User: An arginine stands among exposed leucines on the helices of my target, a DUF465 domain-containing protein from Acidobacteriota.

Target sequence: MPDAQDLKEQLLRTDAEYRELYNLHHELDEQIRSMSTNPHLSEGEQLEEIRLKKRKLQLKDRMEDIVRRFAAPPPSGPAQDMAHA

Starting nanobody: QVQLQESGGGLVQAGGSLRLSCTTSGFTFPLNVMSWFRQAPGEEREFVGAIRRGDGRTDYADSVKGRFTISRDNAKNTFYLQMNSLKTEDTAVYYCAAFIVLLGPPSDADGVDYWGQGTQVTVSS

How does the binder meet that arginine?

Expert: That is target Arg55, which touches Ile100 and forms a salt bridge with Asp113, both in the binder's CDR3 loop. Numbering is sequential along each chain. Every structure and outcome here is computed, and none has been checked by experiment.

User: The first trial is L102Q+Y114D in CDR3. Leu102's backbone hydrogen-bonds to target Arg62, while Tyr114 hydrogen-bonds to target Glu48 and lies against Arg51. What happens?

Expert: By the model, it is less likely to bind than the start. No reliable pose emerges, and neither mutation can be blamed alone.

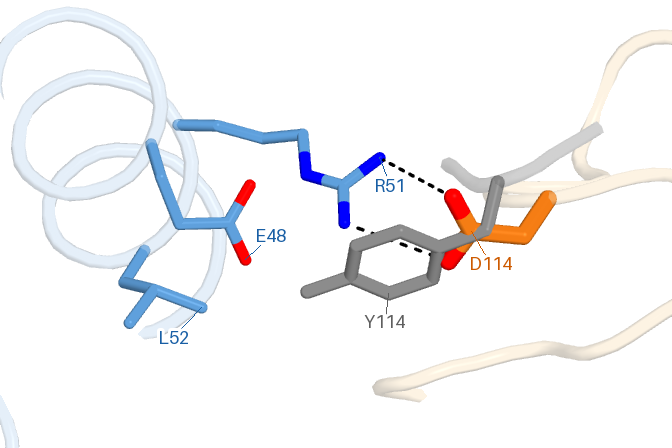
Y114D near target Glu48 and Arg51, with the old side chain gray, the new one orange and target residues blue. In every panel, a dashed line is a polar contact in that particular model; only those that persist from model to model count as bonds in the text.

User: What about I100L+Y114L? Binder Ile100 nestles against target Leu24, Leu28 and Arg55, and Tyr114 against Glu48 and Arg51.

Expert: Binding is predicted to be far less likely, with no dependable placement. Both replacements are hydrophobic, so shape or tyrosine's hydrogen bond may matter.

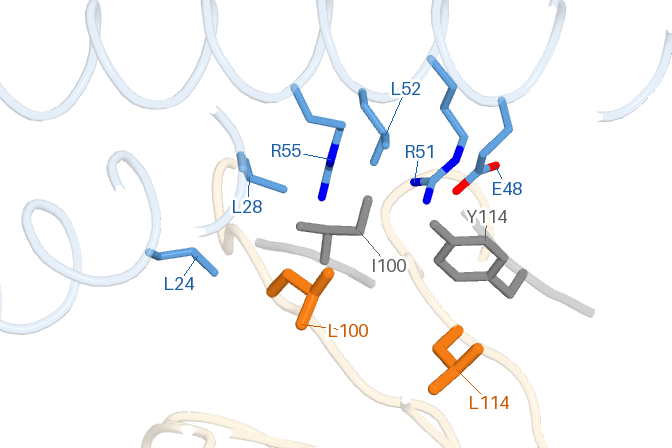
I100L+Y114L with target Leu24, Leu28, Glu48 and Arg55.

User: And D113E+Y114R? Binder Asp113 holds target Arg51 and Arg55, while Tyr114 meets Glu48 and Arg51.

Expert: The model rates this far less likely to bind and cannot settle on a pose. A longer acid might misalign the salt bridge, or target Arg51 might repel the new arginine.

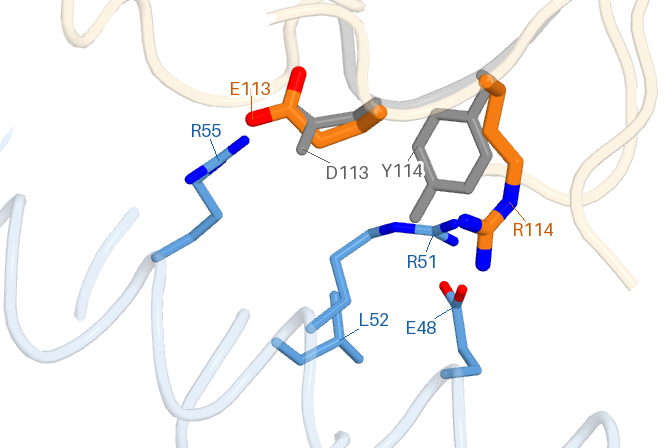
D113E+Y114R laid onto the earlier pose, beside target Glu48, Arg51 and Arg55.

User: How does V101P fare? This CDR3 valine touches target Leu59.

Expert: It is less likely to bind, by the model. Proline touches both target Arg55 and Leu59, so the contacts don't explain the decline.

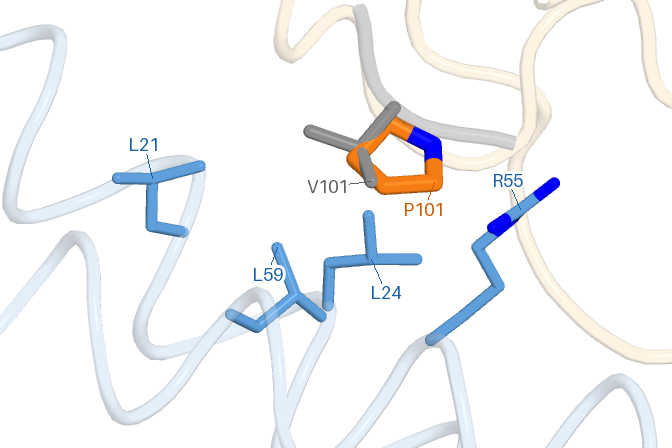
V101P beside target Arg55 and Leu59.

User: What does I100Q do to the binder's contact with target Leu24, Leu28 and Arg55?

Expert: It makes binding far less likely in the prediction, and leaves the pose uncertain. A polar amide probably suits those leucines poorly.

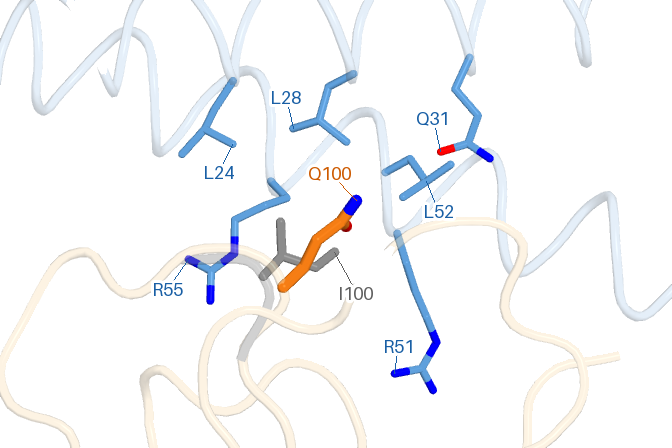
I100Q among target Leu24, Leu28 and Arg55.

User: In CDR1, Thr28 hydrogen-bonds to target Gln31, and Phe29 rests on target Leu28 and Leu52. What about T28S+F29W?

Expert: The model finds it more likely to bind, so it becomes the current lead. Ser28 only grazes target Gln31, Trp29 spans target Gln31, Glu48 and Leu52, and binder Ile100 gains target Arg51. The larger ring may bridge the helices better, though its effect isn't isolated.

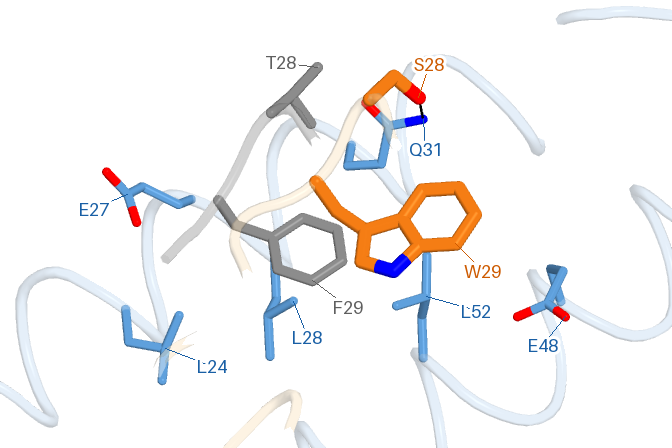
T28S+F29W with target Leu28, Gln31, Glu48 and Leu52.

User: And G104V+P105W? Neither CDR3 residue steadily touches the target.

Expert: This variant is predicted far less likely to bind than the current lead. Its placement is unresolved; glycine, proline or both may help shape the loop.

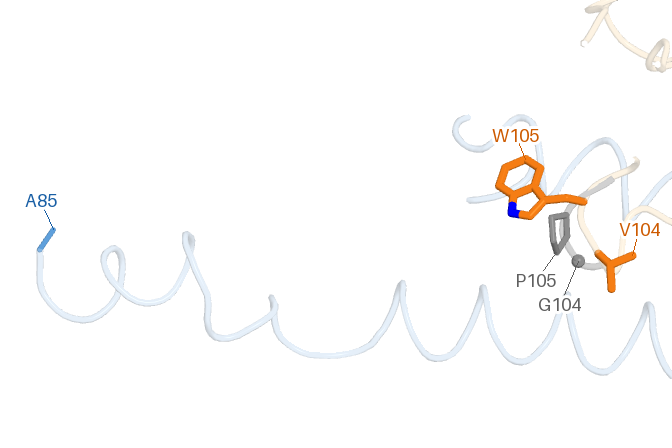
G104V+P105W with target Ala85.

User: Binder Leu103 lies against target Gln58 and Arg62, with a backbone hydrogen bond to the latter. What follows from L103R?

Expert: Binding becomes far less likely, by the model, and no trustworthy pose appears. Positive charge beside the target's arginines is a plausible cause.

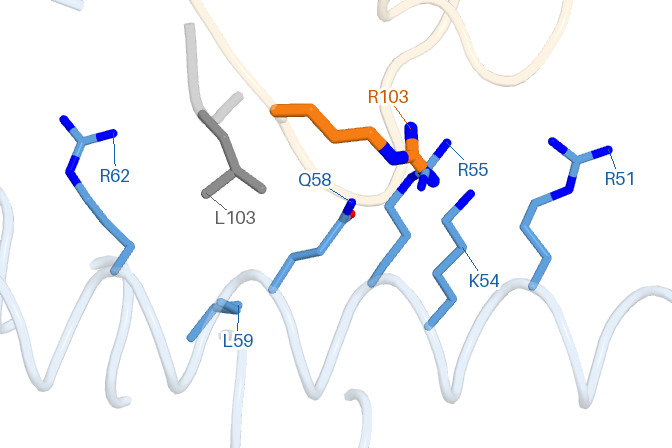
L103R laid onto the earlier pose, near target Arg55, Gln58 and Arg62.

User: What about G54S in CDR2, where glycine just brushes target Glu20?

Expert: The prediction makes it more likely to bind, and it joins the current lead. Ser54 sits against Glu20 and hydrogen-bonds to it, while binder Arg52 gains a salt bridge there. The hydroxyl may help hold that carboxylate in place.

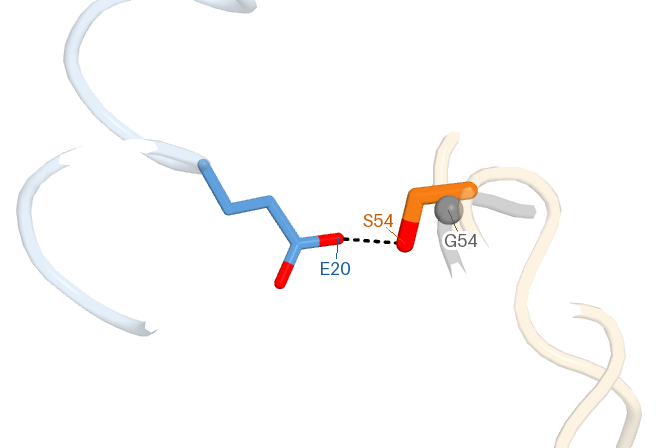
G54S beside target Glu20.

User: How about P105F+Y114K? Binder Pro105 has no steady partner, while Tyr114 meets target Glu48 and Arg51.

Expert: By the model, the pair is far less likely to bind. With no reliable pose, altered loop shape and loss of the tyrosine both remain possible reasons.

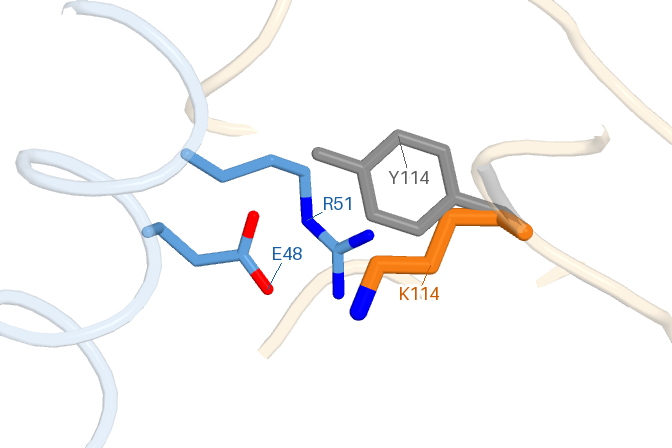
Y114K laid onto the earlier pose, beside target Glu48 and Arg51.

User: Binder Pro30 sits on target Leu24, Glu27 and Leu28, and CDR2's Arg53 forms a salt bridge with that glutamate. What does P30R+R53Q do?

Expert: It leaves the design far less likely to bind, the model says. Arg30's backbone hydrogen-bonds to target Glu27, but Gln53 has no lasting contact. Binder Trp29 gains target Leu28, while binder Asn32 and Ile100 lose target Leu24 and Leu52 respectively, and Leu103 loses its hydrogen bond to target Arg62. Removing proline's packing or the salt bridge may loosen the wider interface.

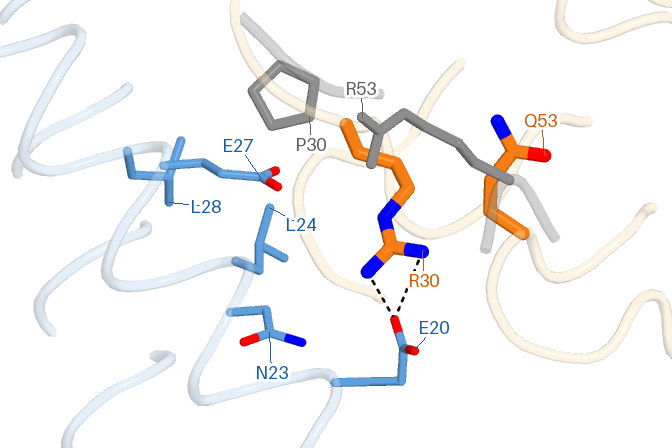
P30R+R53Q near target Leu24, Glu27 and Leu28.

User: And W29Q+R53A? Binder Trp29 covers target Gln31, Glu48 and Leu52, and Arg53 pairs with target Glu27.

Expert: The model judges binding far less likely and finds no convincing arrangement. Losing either the broad ring or the charge pair could be responsible.

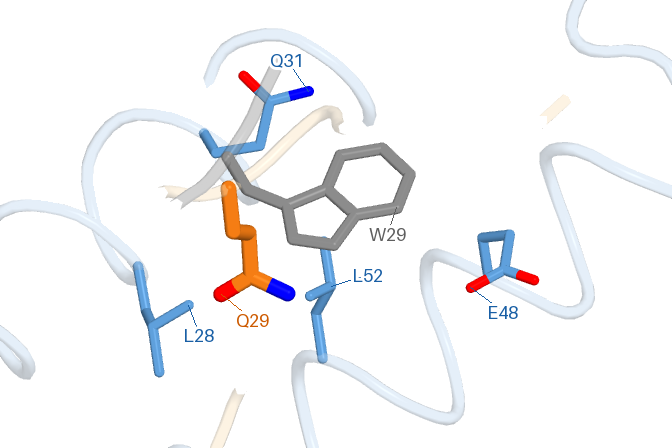
W29Q laid onto the earlier pose, near target Gln31, Glu48 and Leu52.

User: What about S28T+N32H in CDR1? Ser28 now hydrogen-bonds to target Gln31, while Asn32 hydrogen-bonds to target Glu20 and touches Leu24.

Expert: This is more likely to bind, by the model, and becomes the current lead. Both replacements keep those contacts. Binder Arg52 adds packing against target Glu20, while Leu103 loses its packing against target Arg62. These small shifts don't clearly explain the gain.

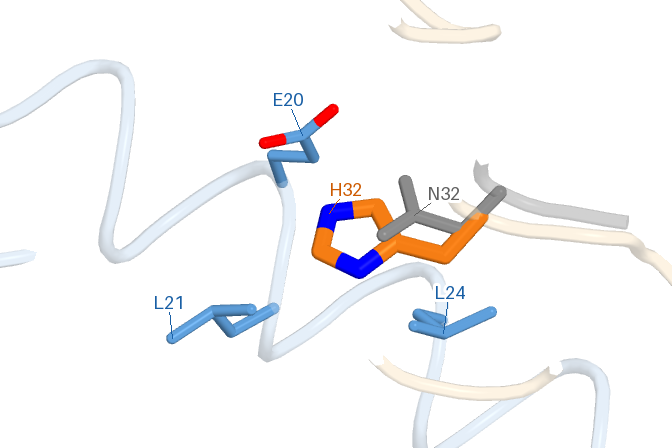
N32H beside target Glu20 and Leu24.

User: How does W29L+R52Y fare? Binder Trp29 meets target Gln31, Glu48 and Leu52, and Arg52 forms a salt bridge with target Glu20.

Expert: It comes out of the model far less likely to bind. Leu29 only skims target Gln31 and Leu52, Tyr52 hardly reaches target Glu20, and binder Val101 loses a contact with target Arg55. Reduced bulk at 29, lost charge at 52 or both probably contribute.

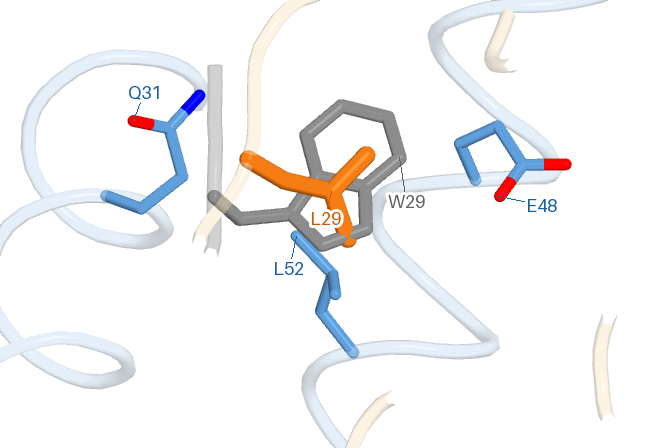
W29L with target Gln31, Glu48 and Leu52.

User: And P30S+S54G? Binder Pro30 contacts target Leu24, Glu27 and Leu28, and Ser54 hydrogen-bonds to target Glu20.

Expert: Binding is less likely in this prediction. Ser30 hydrogen-bonds to target Glu27 but leaves the leucines. Gly54's backbone bonds to target Glu20, which binder His32 now also presses against. The new contacts apparently don't repay the lost ones.

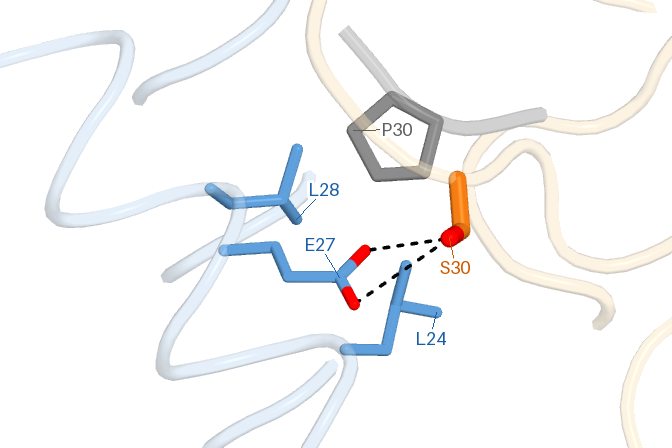
P30S beside target Leu24, Glu27 and Leu28.

User: What about T28H+W29Y? Binder Thr28 hydrogen-bonds to target Gln31, and Trp29 lies across target Gln31, Glu48 and Leu52.

Expert: The model makes it less likely to bind than the current lead. The pose shifts, and His28 touches target Gln31 without the hydrogen bond. Tyr29 keeps tryptophan's partners, adding target Leu28 and a hydrogen bond to Glu48. The shift or the lost bond may outweigh those additions.

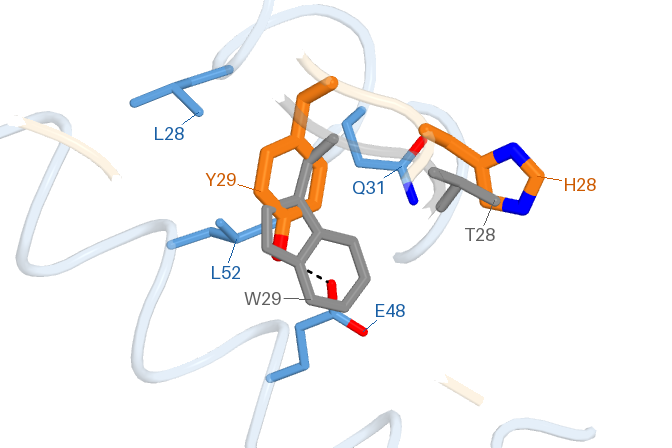
T28H+W29Y with target Leu28, Gln31, Glu48 and Leu52.

User: Which design is best overall?

Expert: The one carrying F29W+N32H+G54S, with Thr28 restored. By the model, it is far more likely to bind than the start, and its interface is confidently predicted.

Final sequence: QVQLQESGGGLVQAGGSLRLSCTTSGFTWPLHVMSWFRQAPGEEREFVGAIRRSDGRTDYADSVKGRFTISRDNAKNTFYLQMNSLKTEDTAVYYCAAFIVLLGPPSDADGVDYWGQGTQVTVSS

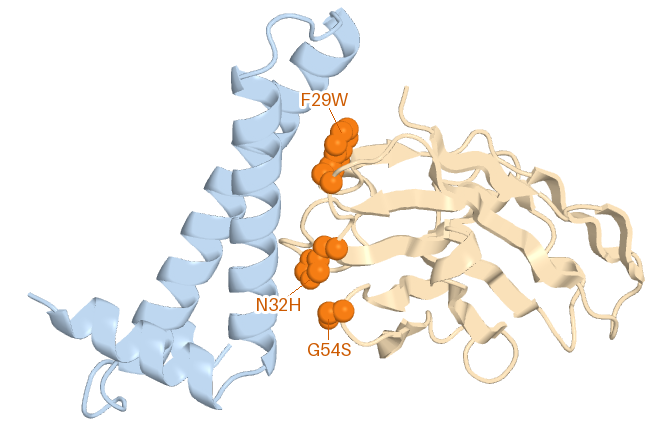
The final complex, with the target pale blue, the binder pale orange and side chains that differ from the start as orange spheres.

User: What does this target want from a binder?

Expert: The predictions favor hydrophobic cover for the target's leucines, supplied by binder Trp29, Pro30, Ile100 and Val101, with Leu103 alongside at target Gln58. Around that patch, they favor matched charges and hydrogen bonds: binder His32, Arg52 and Ser54 for target Glu20, binder Arg53 for Glu27, binder Thr28 for Gln31, binder Tyr114 for Glu48, and binder Asp113 for Arg51 and Arg55.

Single mutations argue against a polar amide at binder position 100, proline at 101 and arginine at 103. The predictions also favor keeping binder Tyr114, the CDR2 arginines and the Gly104 and Pro105 pair, although that evidence comes only from combined mutations.